# Nanobody mutations at the surface of 6-carboxy-5,6,7,8-tetrahydropterin synthase

The target was the bacterial enzyme 6-carboxy-5,6,7,8-tetrahydropterin synthase. Its site combined strands, helices and loops, mixing aromatic side chains with several acidic ones.

Target sequence: MDQWVIYKEFYFEAAHQLPNHNGKCRRLHGHSWVGRVYLQGKTLHQHGSQQGMLMDYGEIKKYIQPLLDHYLDHYYLNETTGLENPTSEEIAKWIFNQLEKAGCPNLYAVEIQETCTSGCKYIKD

Starting nanobody (VHH) sequence: EVQLLESGGGEVQPGGSLRLSCAASGFTVSSAAMSWYRQAPGKQREWVSYIFRNGRIWYAESVKGRFTISRDNAKNTLYLQMSSLRAEDTAVYYCAKIASFDYWWNRRDAYEVWGQGTLVTVKP

Residues are numbered sequentially along each chain, without an antibody numbering scheme. In the starting model, the binder's CDR3 loop lay against the target strand around Tyr11 and the helix around Leu68. CDR1 met target His74, and CDR2 covered target Asp73 to Tyr76.

All structures and binding effects here, however plausible, were computed and not measured. Each candidate was made from, and compared with, the best design so far, called the template.

## Arg53Tyr/Phe101Glu

The predicted effect of Arg53Tyr/Phe101Glu was negative. Binder Arg53 had formed a salt bridge with target Asp73, while Phe101 had rested against target Tyr11, Glu13 and Ser32. The candidate could not be placed reliably. Removing a positive charge and adding a negative one probably suited this acidic surface poorly, though neither mutation was tested alone.

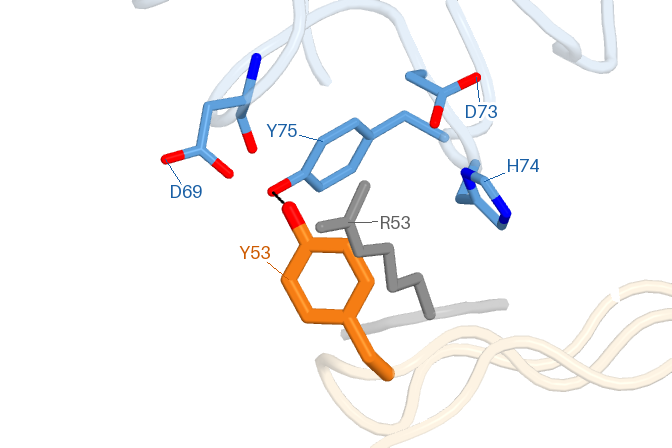
Arg53Tyr with target Asp69, Asp73, His74 and Tyr75, showing the old side chain in gray, the new one in orange and target residues in blue. Dashes in these pictures mark polar contacts in a single prediction; the text goes by what most predictions agree on, which may be fewer bonds.

## Ala33Val

Ala33Val, in CDR1, had a negative predicted effect. The alanine had touched target His74 and hydrogen-bonded to it through the binder backbone. No dependable pose emerged for valine, whose branching next to the backbone may have crowded this contact.

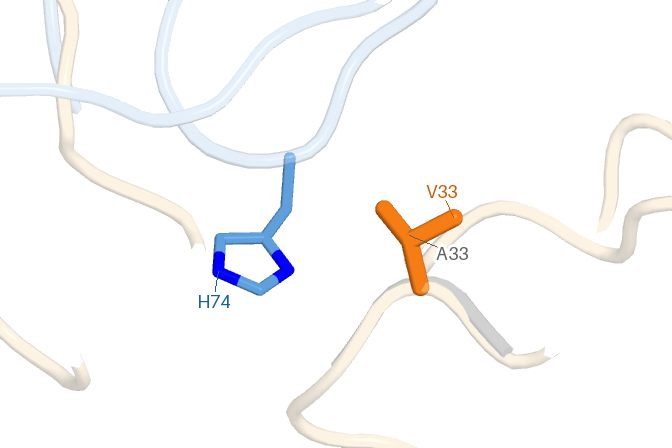
Ala33Val laid onto the template's pose, with target His74.

## Tyr103Arg

For Tyr103Arg, in CDR3, the predicted effect was negative. The tyrosine had shared a backbone hydrogen bond with target Tyr11, lain against target Gln65, Leu68 and Asp73, and hydrogen-bonded to target Asp69. Arginine might seem a natural partner for those acids, but its placement was uncertain, suggesting that charge could not replace the ring.

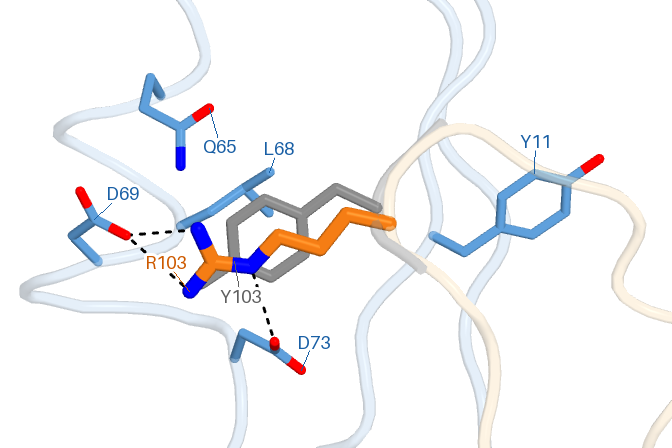
Tyr103Arg with target Tyr11, Gln65, Leu68, Asp69 and Asp73.

## Tyr103Met

Tyr103Met was also negative in its predicted effect, and gave no trustworthy pose. Methionine is hydrophobic enough to suit target Leu68, but lacks the flat ring and the hydroxyl available to target Asp69. Hydrophobicity alone appeared insufficient.

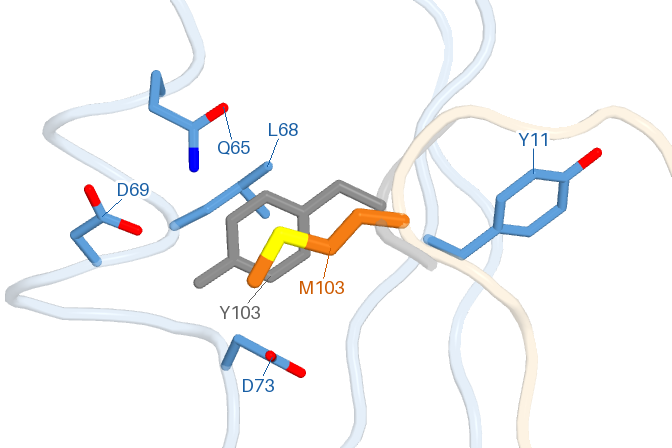
Tyr103Met with target Tyr11, Gln65, Leu68, Asp69 and Asp73.

## Ala33Met/Phe101Val

Ala33Met/Phe101Val had a positive predicted effect and became the template. Binder Met33 kept alanine's interactions with target His74 and also reached target Ala14 and Ala15. In CDR3, Val101 retained contact with target Tyr11 and Glu13 while exchanging Ser32 for Phe12.

Flexible, unbranched methionine may have filled space that neither alanine nor valine could reach, and valine's preference for extended backbones may have suited position 101 beside the target strand. Their contributions could not be separated.

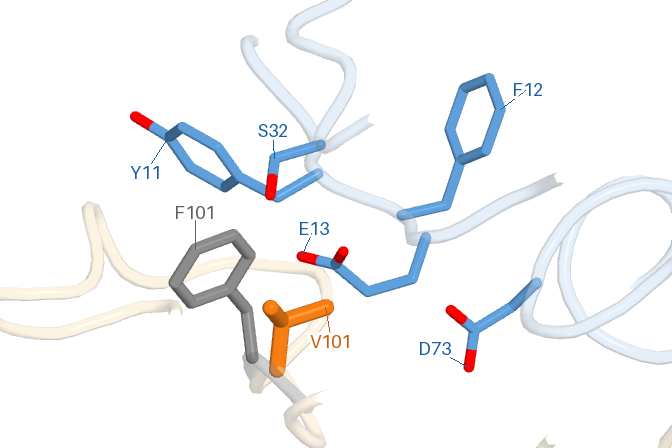
Phe101Val with target Tyr11, Phe12, Glu13, Ser32 and Asp73.

## Met33Asp

The predicted effect of Met33Asp was strongly negative. Methionine had nestled against target Ala14, Ala15 and His74, whereas the aspartate candidate had no reliable placement. A short, charged side chain would probably be costly to bury against alanines, especially near target Glu13.

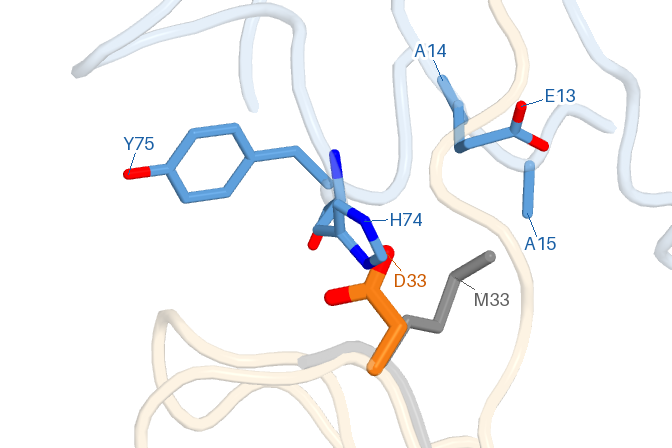
Met33Asp laid onto the template's pose, with target Glu13, Ala14, Ala15, His74 and Tyr75.

## Asp102Glu

Asp102Glu, in CDR3, produced a strongly negative predicted effect. The aspartate had only grazed target Tyr11, yet lengthening it by one methylene left the pose uncertain. The contacts did not explain this result.

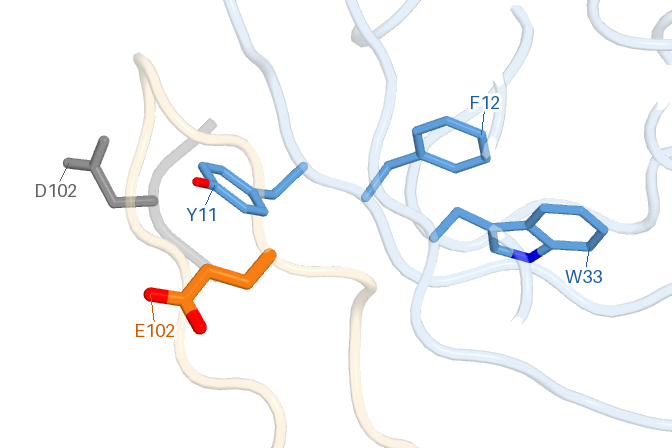
Asp102Glu laid onto the template's pose, with target Tyr11, Phe12 and Trp33.

## Tyr103Arg/Asn106Asp

With Tyr103Arg/Asn106Asp, the predicted effect was strongly negative, and the complex could not be modelled with confidence. The pair removed the ring that had met the target helix and put a charge on binder position 106, which had touched target Tyr11. Arginine had already been unfavorable on an earlier template, so aspartate's share was unclear.

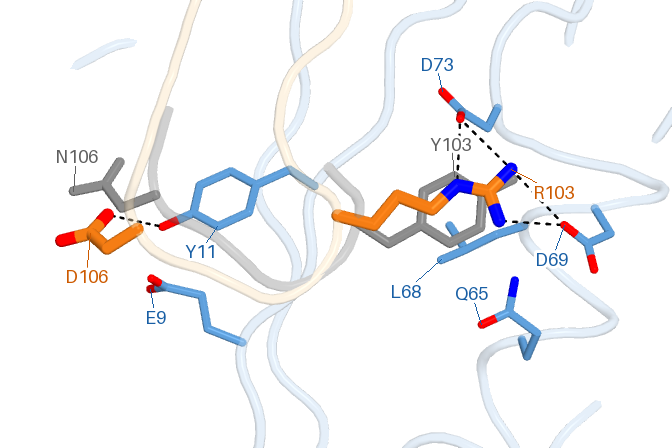
Tyr103Arg/Asn106Asp with target Glu9, Tyr11, Gln65, Leu68, Asp69 and Asp73.

## Asp102Tyr

Asp102Tyr had a strongly negative predicted effect and yielded no dependable pose. Aspartate's slight contact with target Tyr11 again offered little explanation. Since both a longer acid and an aromatic ring fared badly, binder Asp102 may have supported the shape of CDR3.

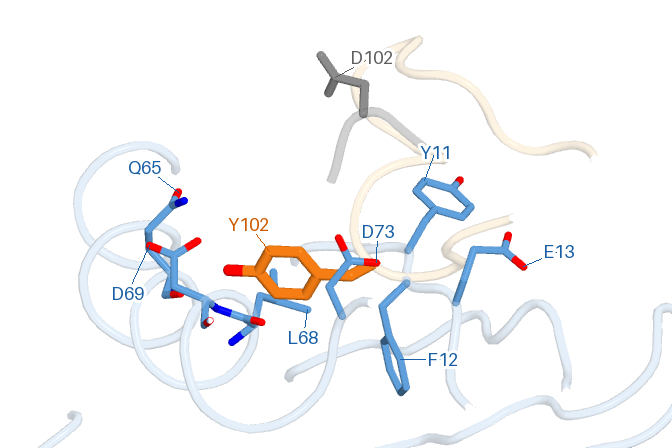
Asp102Tyr laid onto the template's pose, with target Tyr11, Phe12, Glu13, Gln65, Leu68, Asp69 and Asp73.

## Ser31Ala/Ile98Gly

The predicted effect of Ser31Ala/Ile98Gly was positive, and both mutations joined the template. In CDR1, Ser31 had made no consistent contact, while Ala31 brushed target His74. In CDR3, Ile98 had leaned on target Glu13 and His74, while Gly98 only skimmed the histidine.

Binder Met33 meanwhile gained contact with target Glu13. Removing the bulky isoleucine may have given methionine room to settle, although neither mutation was isolated.

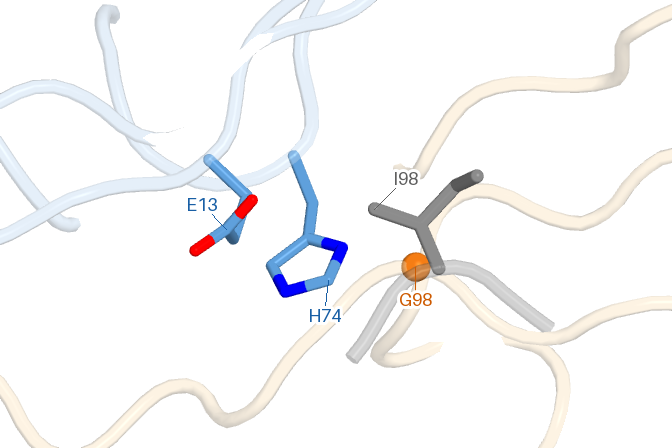
Ile98Gly with target Glu13 and His74.

## Trp58Tyr

Trp58Tyr, in CDR2, had a strongly positive predicted effect and was carried forward. The template's tryptophan had contacted target Leu28 and Tyr76, and tyrosine kept both partners. Nearby, binder Asn54 gained a hydrogen bond to target Glu79. The smaller ring may have preserved the packing while letting CDR2 sit more favorably.

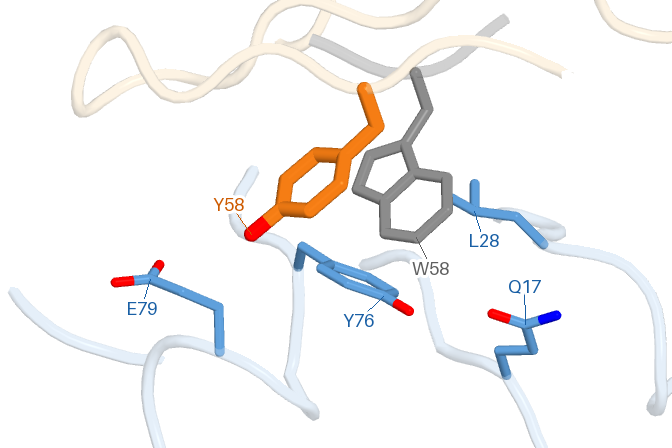
Trp58Tyr with target Gln17, Leu28, Tyr76 and Glu79.

## Phe52Met

For Phe52Met, the predicted effect was strongly negative. This CDR2 phenylalanine had fitted against target Ala15, Tyr75 and Tyr76, and without it the binder's position was uncertain. A flexible chain probably matched the two target tyrosines less well than a rigid aromatic ring.

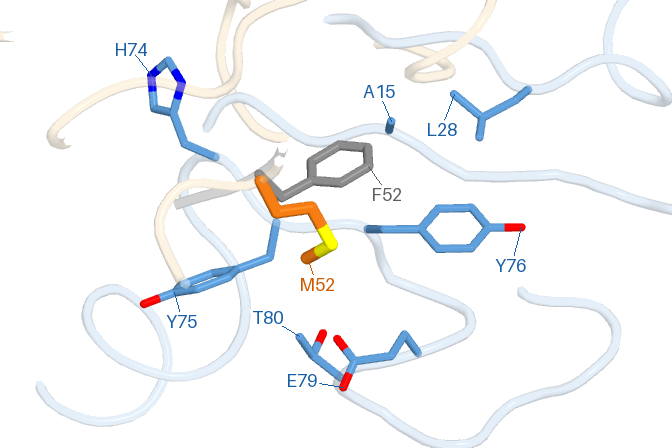
Phe52Met laid onto the template's pose, with target Ala15, Leu28, His74, Tyr75, Tyr76, Glu79 and Thr80.

## Tyr103Arg/Trp105Gly

Tyr103Arg/Trp105Gly gave a strongly negative predicted effect. Binder Arg103 kept the backbone bond to target Tyr11 and formed salt bridges with target Asp69 and Asp73, but lost contact with Gln65. Binder position 105 hardly met target Tyr11 before or after.

Elsewhere, binder Tyr50 gained contact with target Gly30, and binder Phe52 with target Ala14. However, binder Met33 lost target Glu13 and Ala14, along with its hydrogen bond to His74. The new salt bridges apparently did not repay the disturbed fit.

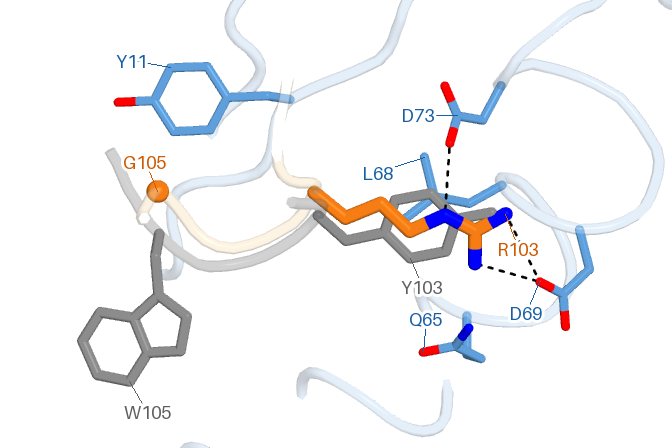
Tyr103Arg/Trp105Gly with target Tyr11, Gln65, Leu68, Asp69 and Asp73.

## Ala32Lys/Tyr50Ser

The predicted effect of Ala32Lys/Tyr50Ser was strongly negative, with no reliable pose. Binder Ala32 had lightly touched target His74, and binder Tyr50 had rested on target Leu28. Lysine may have crowded CDR1, serine may have left the leucine uncovered, or both.

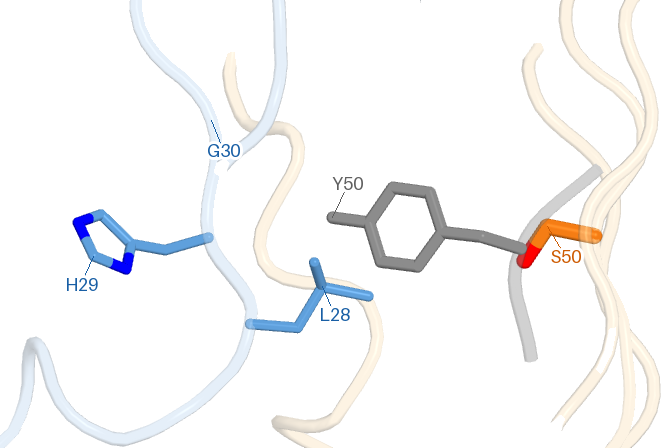
Tyr50Ser with target Leu28, His29 and Gly30.

## Val101Ala/Tyr103Arg

Val101Ala/Tyr103Arg had a strongly negative predicted effect. Binder Ala101 kept target Tyr11 but lost Phe12, and Arg103 again bridged to target Asp69 and Asp73 while losing Gln65. The pose shifted, giving binder Tyr50 and Phe52 new contacts but separating Met33 from target Ala14 and His74. Once more, charge pairing seemed a poor substitute for the template's packing.

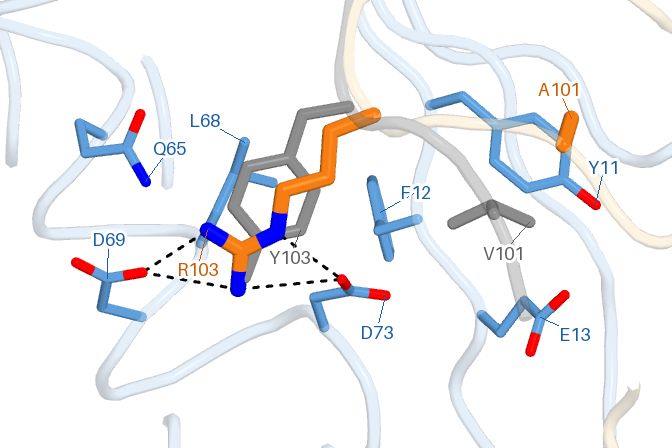
Val101Ala/Tyr103Arg with target Tyr11, Phe12, Glu13, Gln65, Leu68, Asp69 and Asp73.

## Ala99Asn

Ala99Asn, in CDR3, was strongly negative in its predicted effect. Asparagine preserved alanine's contact with target Glu13 and its backbone hydrogen bond to target His74, but binder Asn54 lost its bond to target Glu79. The larger side chain may have nudged the binder, though the contacts hardly explained so large an effect.

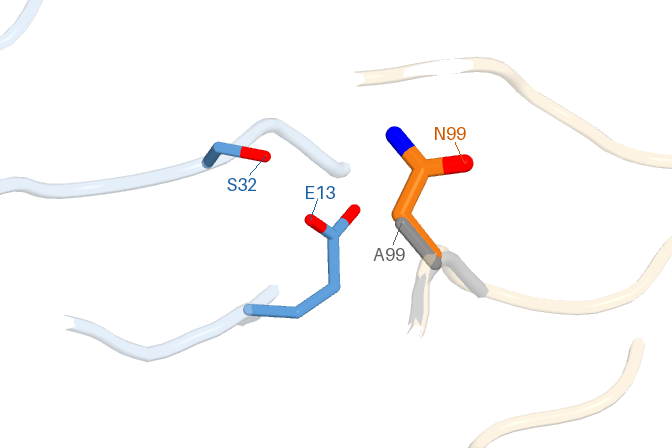
Ala99Asn with target Glu13 and Ser32.

## Tyr103Asp

For Tyr103Asp, the predicted effect was strongly negative. Aspartate maintained none of tyrosine's interactions, even the backbone bond to target Tyr11, and was plausibly repelled by target Asp69 and Asp73. New contacts from binder Trp105 to target Lys8 and Lys61 did not compensate.

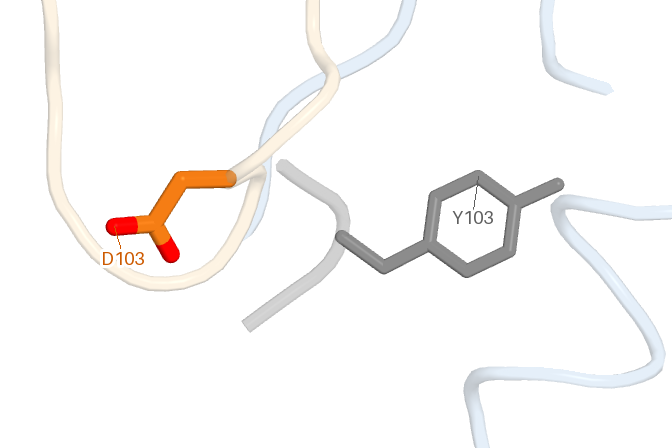
Tyr103Asp with the template laid onto the candidate's pose, and no target residue close enough to draw.

## The overall best design

The best design carried Ser31Ala/Ala33Met/Trp58Tyr/Ile98Gly/Phe101Val. Relative to the start, their combined predicted effect was strongly positive, although the interface was modelled with only moderate confidence.

Final sequence: EVQLLESGGGEVQPGGSLRLSCAASGFTVSAAMMSWYRQAPGKQREWVSYIFRNGRIYYAESVKGRFTISRDNAKNTLYLQMSSLRAEDTAVYYCAKGASVDYWWNRRDAYEVWGQGTLVTVKP

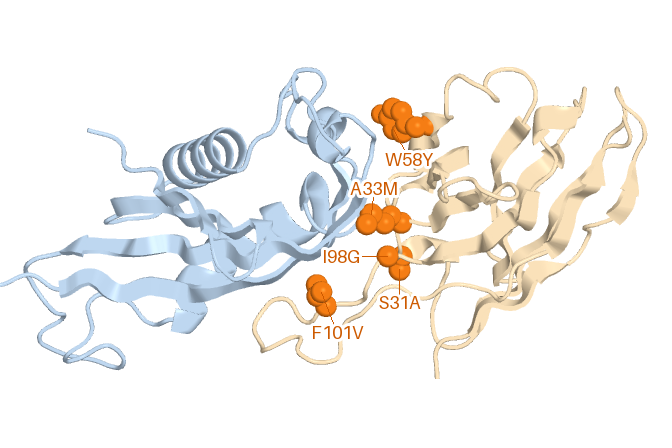
The whole final complex, with the target in pale blue, the binder in pale orange and side chains that differ from the start as orange spheres.

## What this target wants from a binder

In CDR3, the predictions favored tyrosine at 103, joining a backbone bond to the target strand with packing and hydrogen bonding to the helix. Around it they favored alanine at 99, aspartate at 102 and, within paired mutations, valine at 101 and glycine at 98. Binder Trp104 also spanned strand and helix, but was never varied.

In CDR1, the favored designs had a long, unbranched hydrophobic side chain at 33, reaching target Glu13, Ala14 and His74. In CDR2, they had aromatic rings at 50, 52 and 58 to cover target Leu28, Tyr75 and Tyr76, with tyrosine preferred to tryptophan at 58. Binder Arg53 and Asn54 supplied polar partners for target Asp73 and Glu79.

The predictions argued against new acidic side chains facing this already acidic site, valine at 33, larger residues at 99 or 102, and loss of the rings at 52 or 103, even in exchange for salt bridges at 103.